A binder at this site had to cover a patch of β-strands and loops where tyrosine and leucine side chains lie among glutamines and acidic residues, so burying nonpolar surface also meant accommodating polar groups. The target was the translation elongation factor P/YeiP central domain-containing protein from Plasmodium. All structures and outcomes here were predicted by a model, and binding was never measured.

Target sequence: MKSIMNCIMTMGHMQNYLRNTLIIFGNTNFVKLKRHISVLANELKSGNIFLHNDKYCEVTEQRQIKQGRLATTNMVKQMYEQITFIDLSTLKSSSVKFACQAKVEKIEPKKTNAQIQYTDKQKNVVVCLDENYEDIEVPMNIFGVAEEYLEPGMQVSIFKHEEKIVKVNLPSSVLAALRKK

Starting minibinder, 71 residues: NDDDVEMDPGDREALVRRMVERPELSGAELMEQLYNIVRQKYSKKQAEVLAFRVASATKYRIRMRRRAQQQ

Co-folded model of the target and the binder:
């Protein structure tokens, strides 16, 4: 996704190198875009992101749970959805139970491709450069244990929702290295 | 191999020192100027990689200098 909020009229030589430069006039009526929808809990799929207790959560498993089977009739008394998820701010797994018809706020973040430039340990952020050569500061906690594998020039995908960093996708080689431990 | 290219350390440091004195340049302007300089000696793909590395080092040094001035 291209950022439309920070575009400034640029000199022509920029256009020779940056074919995707955006020009944004000072009109602010369309700067704030919402990217969320209300869905039923049974519609969440692995990889979907939803808001839960004001936290971004990525679904890892969705299971329908049948509870309360009567011995005499063998009928299920109730059903609910168990959503196993990762809290994207802590990268810790957790689970929650929803009624099958409960509504949940599903998030569709905007993807931006970027490269890692350097780390600022005092602010505890990783400074990345997007395709428009604008800096994106990513909180270090978004990387979790992958922090030790970060290298300048590493290609990453940054996912944003309402100006907040939701998650980052790392190269396959880094993910494979993380799994071996 | 374009990803394995390294610039002479002295040339790299000279470029970083030159560009840290131009903090008014946007990221795109910085990349363009560094690419044009590096492209004189390196292939197109090599210059892209090297210009990025020099730009990143430049931005880091500017950031650290500004922090020190605020302390």
């Amino acid at each position: 996704m291209k950022s439309i909020m920070n575009c400034i009229m640029t000199m022509g030589h920029m256009q020779n190198y940056l074919r995707n430069t955006l020009i944004i006039f000072g009109n602010t009526n369309f700067v704030k875009l919402k990217r969320h929808i209300s869905v039923l809990a049974n519609e969440l799929k692995s990889g979907n992101i939803f808001l839960h207790n004001d936290k971004y959560c990525e679904v890892t498993e969705q299971r329908q749970i049948k509870q309360g089977r009567l011995a005499t009739t063998n009928m299920v008394k109730q059903m609910y959805e168990q959503i196993t998820f990762i809290d994207l701010s802590t990268l810790k797994s957790s689970s929650v139970k929803f009624a099958c018809q409960a509504k949940v706020e599903k998030i569709e973040p905007k993807k931006t491709n970027a490269q890692i430039q350097y780390t600022d340990k005092q602010k505890n952020v990783v400074v990345c450069l997007d395709e428009n050569y604008e800096d994106i500061e990513v909180p270090m906690n978004i990387f979790g244990v992958a922090e030790e594998y970060l290298e300048p020039g590493m290609q990453v995908s940054i996912f944003k929702h309402e100006e907040k960093i939701v998650k980052v996708n790392l190269p396959s080689s880094v993910l494979a290295a993380l799994r071996k431990k | 191999n374009d990803d394995d290219v390294e610039m002479d350390p002295g040339d790299r440091e000279a470029l970083v020192r030159r560009m840290v004195e131009r903090p008014e340049l946007s990221g795109a302007e910085l990349m363009e100027q560094l690419y044009n300089i590096v492209r004189q000696k390196y292939s197109k793909k090599q210059a892209e990689v090297l210009a990025f590395r020099v730009a990143s080092a430049t931005k880091y040094r500017i950031r650290m200098r500004r922090r020190a001035q605020q302390q």

The first design carried A28R+E32Q+K59R. On binder helix 2, A28 had rested against target Y133 and E32 had made no lasting contact; on helix 3, K59 had formed a salt bridge with target D135. The design ranked better and became the parent sequence. R28 stayed against Y133 and Q32 remained free, while R59 lost the salt bridge and only grazed target Q117, Y118 and L129. A longer side chain at position 28 may cover the tyrosine better, but the contacts did not clearly explain the gain.

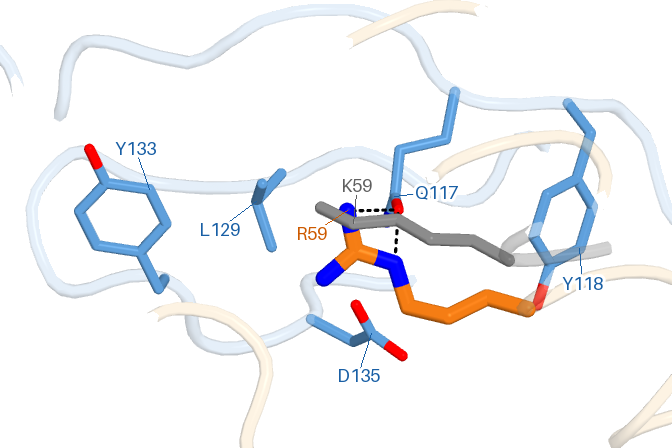
K59R near target Q117, Y118, L129 and D135, with the old side chain gray, the new one orange and target residues blue. Dashes in these pictures mark polar contacts in a single prediction; a bond that most other predictions lack is treated as absent in the text.

In M31F+Y35R+Y60F, binder M31 had lain against target Y133 and binder Y60 against target Y118, while Y35 had no steady partner. The combination was predicted to be strongly deleterious. Both phenylalanines kept the old partners and R35 found none, leaving the cause unclear. Extra bulk at position 31 or the missing hydroxyl at 60 could have contributed.

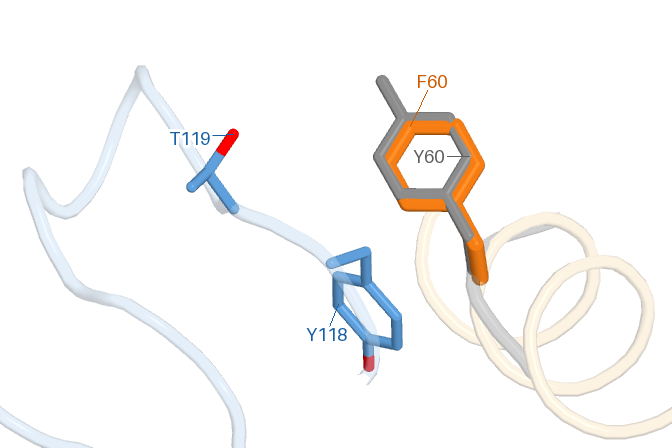
Y60F beside target Y118 and T119.

G27N+R59K replaced a glycine that had just brushed target Y133 and returned the loosely engaged R59 to lysine. It was predicted to strengthen binding, and both mutations entered the parent sequence. N27 settled against target L129 and Y133, hydrogen bonding to the Y133 backbone and to D135. K59 recovered its D135 salt bridge and lay against target Q117, with a hydrogen bond to it. The small amide and the lysine probably suited this polar patch together, though their contributions were not separated.

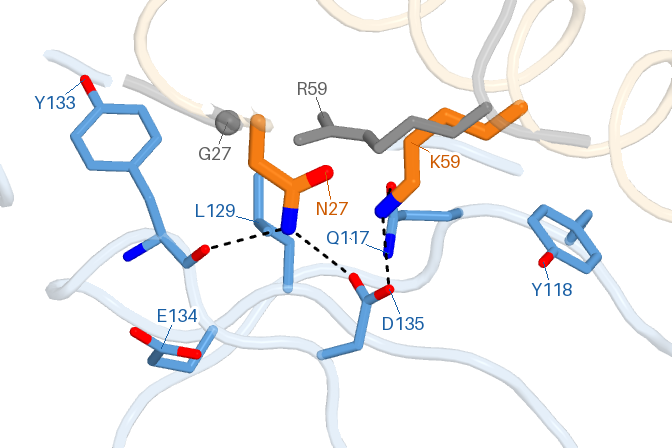
G27N and R59K among target Q117, L129, Y133 and D135.

R63H+M64R altered helix 3, where R63 had leaned on target Y118 and D120 and formed salt bridges with D120 and E137, despite the nearby positive charge of target K123. Binder M64 had only skimmed D120. This design ranked far worse. H63 kept the packing without the salt bridges, and R64 made no stable contact. The binder also shifted: N27 left target Y133 and gained a hydrogen bond to Q117, and F52 lost target I116. Histidine, shorter and mostly uncharged, was probably a poor match for the acidic pair.

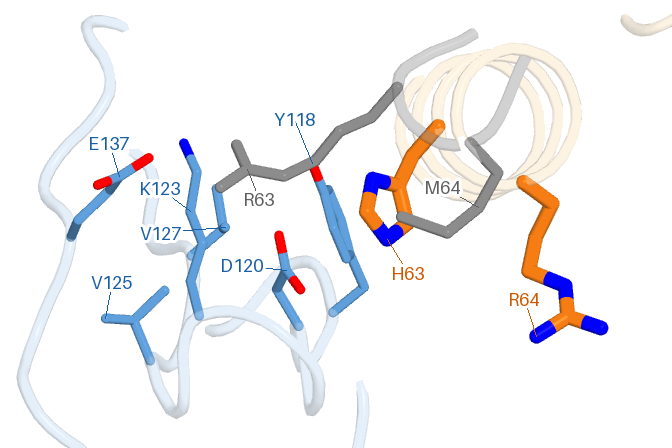
R63H and M64R near target Y118, D120, K123 and E137.

K41R+R67Y paired a mutation outside the contact surface with one at R67, which had a salt bridge to target D120 and both touched and hydrogen bonded to Q122. The predicted effect was neutral, and the parent sequence was retained. R41 stayed unengaged. Y67 hydrogen bonded to D120 and lay across target D120, Q122 and K123, while binder R63 gained a hydrogen bond to target Y118. These contacts may have offset the lost charge pair.

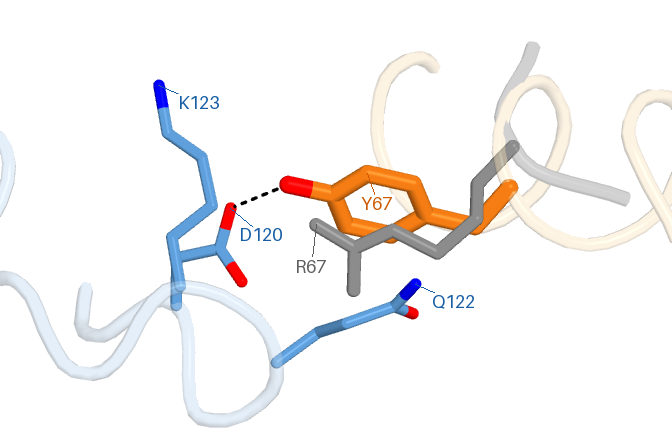
R67Y with target D120, Q122 and K123.

Next came N27H+E48L+F52M. N27 had supplied hydrogen bonds to target Y133 and D135, E48 had no regular partner, and F52 had nestled among target Q115, I116, Q117, L129 and G153. By the model, the design was much less likely to bind. It could not be placed reliably, so its new contacts were unknown. Losing the amide, the broad aromatic ring or both was a plausible cause.

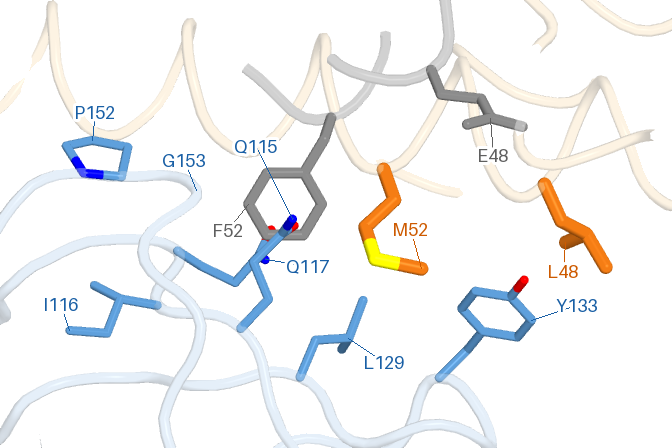
F52M and E48L with target Q115, I116, Q117, L129 and G153.

F52D+Y60A changed that same phenylalanine along with the binder tyrosine that had met target Y118. The pair was predicted to be severely damaging, and no dependable arrangement of the complex emerged. Both rings were gone, and a carboxylate would probably be costly to bury beside target L129.

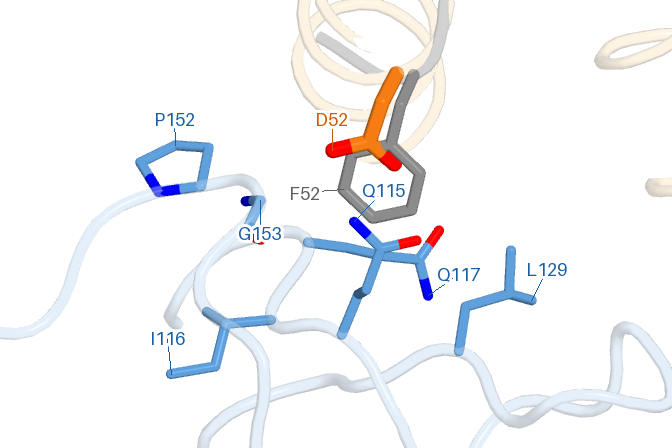
F52D overlaid on the parent pose, near target Q115, I116, Q117 and L129.

E48D+R63Y+R67Q involved the unengaged E48 and both arginines that had paired with target D120, one of them also reaching E137. The model ranked it far below the parent sequence. D48 remained free, Y63 packed against target Y118 and D120 with a hydrogen bond to the latter, and Q67 scarcely reached Q122. A neutral hydrogen bond apparently could not make up for removing both positive charges from this acidic patch.

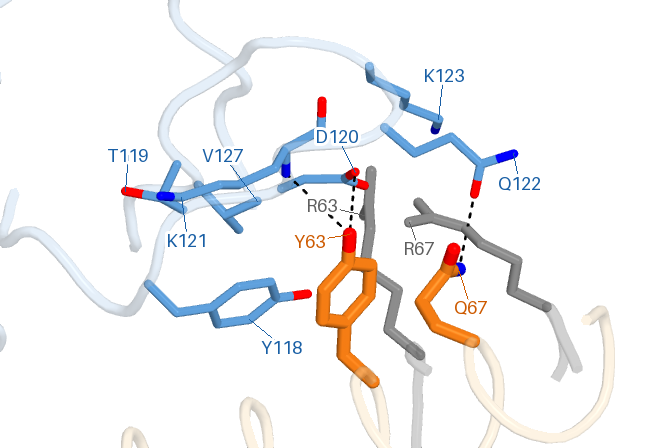
R63Y and R67Q beside target Y118, D120 and Q122.

With N27R+R67L, the residues replaced were the asparagine at target L129, Y133 and D135 and the arginine at target D120 and Q122. Binding was predicted to weaken greatly, and the binder's placement was uncertain. Arginine may have been too long for the niche at position 27, and leucine offered no polar group to D120.

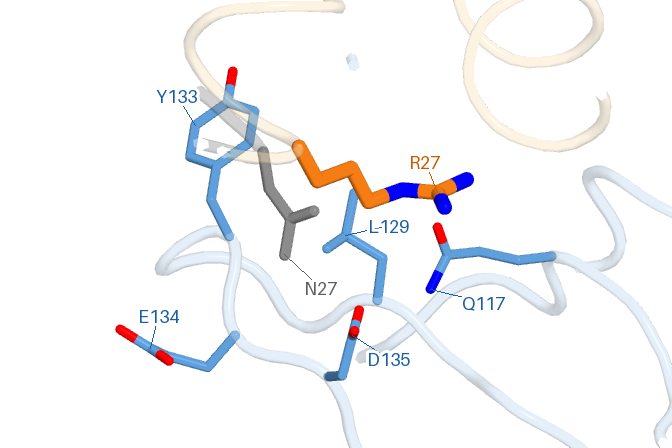
N27R overlaid on the parent pose, near target L129, Y133 and D135.

In E48F+R67P, E48 had lacked a steady contact, whereas R67 had held target D120 and Q122. This design ranked much worse and gave no trustworthy pose. Besides removing the salt bridge, proline lacks a backbone NH and may have disturbed the end of helix 3, although a cost from F48 could not be excluded.

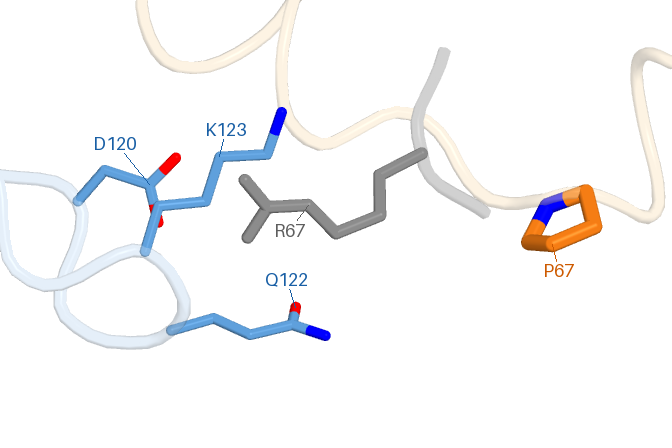
R67P overlaid on the parent pose, near target D120, Q122 and K123.

K59Y+Y60V+R67K ran along helix 3, where K59 had engaged target Q117 and D135, Y60 target Y118, and R67 target D120 and Q122. The set was predicted to be highly deleterious, with the complex too uncertain for contacts to be read. Tyrosine could not replace the charge at 59, valine is smaller than the ring at 60 and less suited to helices, and lysine has less reach than arginine. Any of these might have mattered.

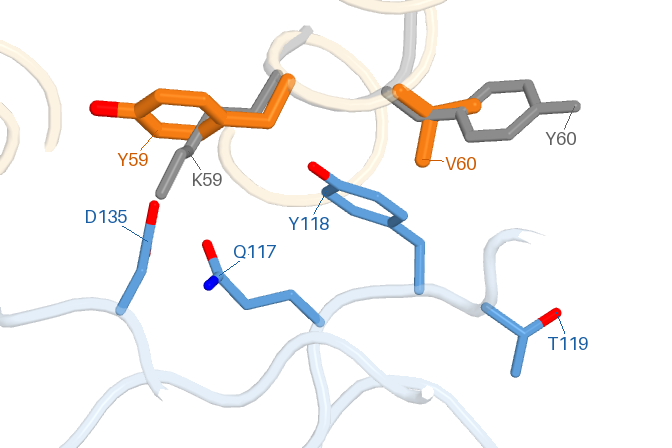
K59Y and Y60V overlaid on the parent pose, near target Q117, Y118 and D135.

R28M+Y60G exchanged side chains that had rested on target Y133 and Y118, respectively. The model judged binding far less likely and did not settle on a pose. Glycine would leave Y118 less covered and could loosen the helix, but its effect was not separated from that of M28.

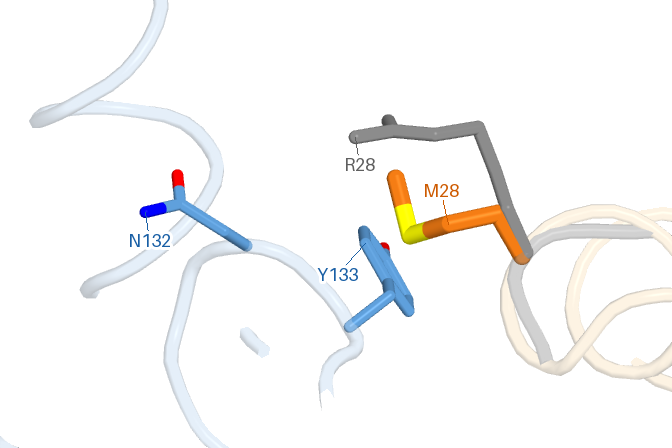
R28M overlaid on the parent pose, near target N132 and Y133.

F52H+S56V+K59Y centered on target Q117, which all three original residues had touched; F52 had also covered the patch around L129, and K59 had paired with D135. The predicted damage was large, and no reliable interface was obtained. A more polar ring at 52, crowding around Q117 and the lost lysine charge were all possible reasons.

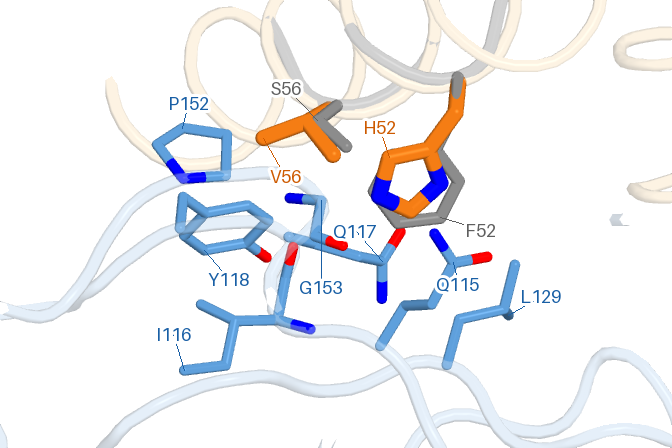
F52H and S56V overlaid on the parent pose, near target Q115, Q117, Y118 and L129.

E48Q+R67Y changed the free glutamate and the arginine that had bridged target D120 and Q122. It ranked about level with the parent sequence and was not carried forward. Q48 found no partner, Y67 again hydrogen bonded to D120 and lay along target D120, Q122 and K123, and binder R63 again gained a hydrogen bond to target Y118. This supported the idea that tyrosine could trade charge for packing here.

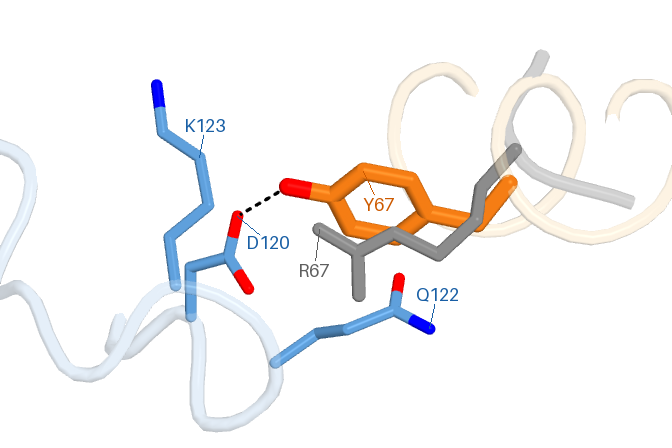
R67Y beside target D120, Q122 and K123.

In M64Q+R67Y, M64 had made glancing contact with target D120, and R67 had engaged D120 and Q122. The mutations were predicted to be tolerated without benefit, so the parent sequence stood. Q64 had no steady contact, while Y67 hydrogen bonded to D120 and packed against it and Q122. Binder R63 lost its packing against target Y118 and D120, but binder K59 now touched Y118, perhaps in compensation.

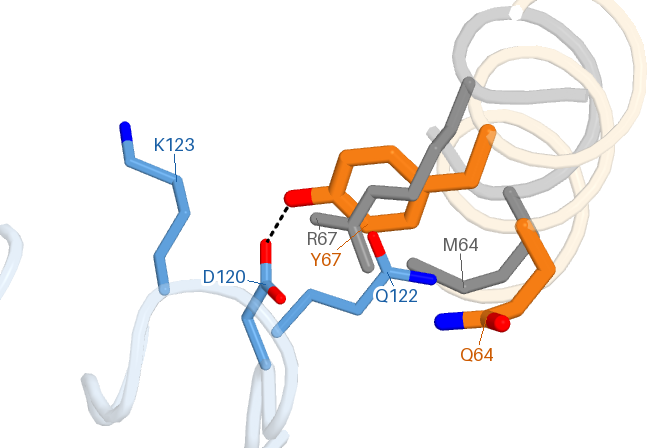
R67Y and M64Q near target D120, Q122 and K123.

E48K+A55M affected two binder positions that had made no persistent contact with the target. The result was predicted to be neutral, and neither mutation was kept. K48 remained free and M55 only brushed target Q117 and L129, presumably too lightly to matter.

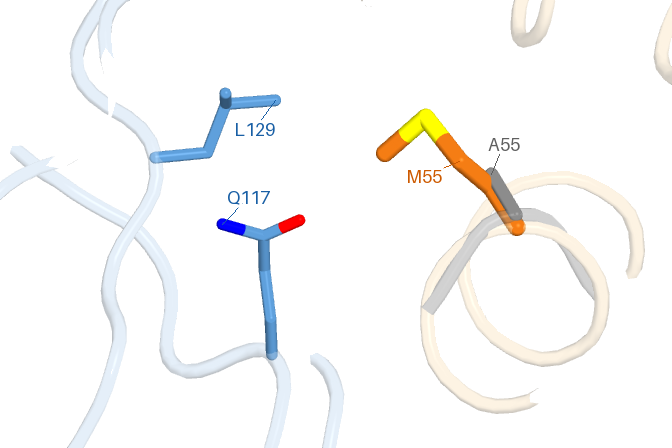
A55M near target Q117 and L129.

The best design overall was the starting sequence with G27N+A28R+E32Q, position 59 having returned to lysine. It ranked far better than the start, and its interface was predicted with confidence.

Final sequence: NDDDVEMDPGDREALVRRMVERPELSNRELMQQLYNIVRQKYSKKQAEVLAFRVASATKYRIRMRRRAQQQ

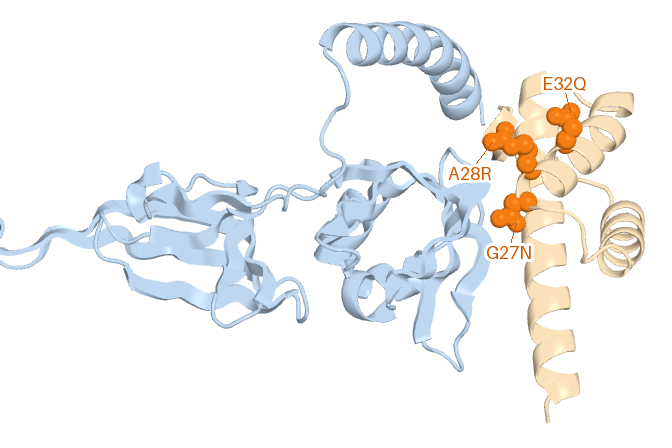
The whole final complex, with the target pale blue, the binder pale orange and side chains that differ from the start as orange spheres.

The predictions favored a binder that covered the target's nonpolar side chains while pairing with the polar groups around them. On helix 2, this meant a small amide, N27, hydrogen bonding to target D135 and the Y133 backbone, with the long side chains of R28 and M31 against Y133. On helix 3, it meant aromatic F52 on the patch around target L129, small S56 beside Q117, K59 reaching Q117 and D135, and Y60 against Y118. The acidic end of the site favored R63 for target D120 and E137, and either arginine or tyrosine at binder position 67. Binder positions 41, 48, 55 and 64 accepted some substitutions without gain.

The predictions disfavored designs that put larger residues at 27, replaced F52 or Y60, removed the positive charge at 59 or 63, or placed glutamine, leucine, lysine or proline at 67. Because every design combined mutations, these cautions applied most firmly to the combinations tried and only by inference to single residues.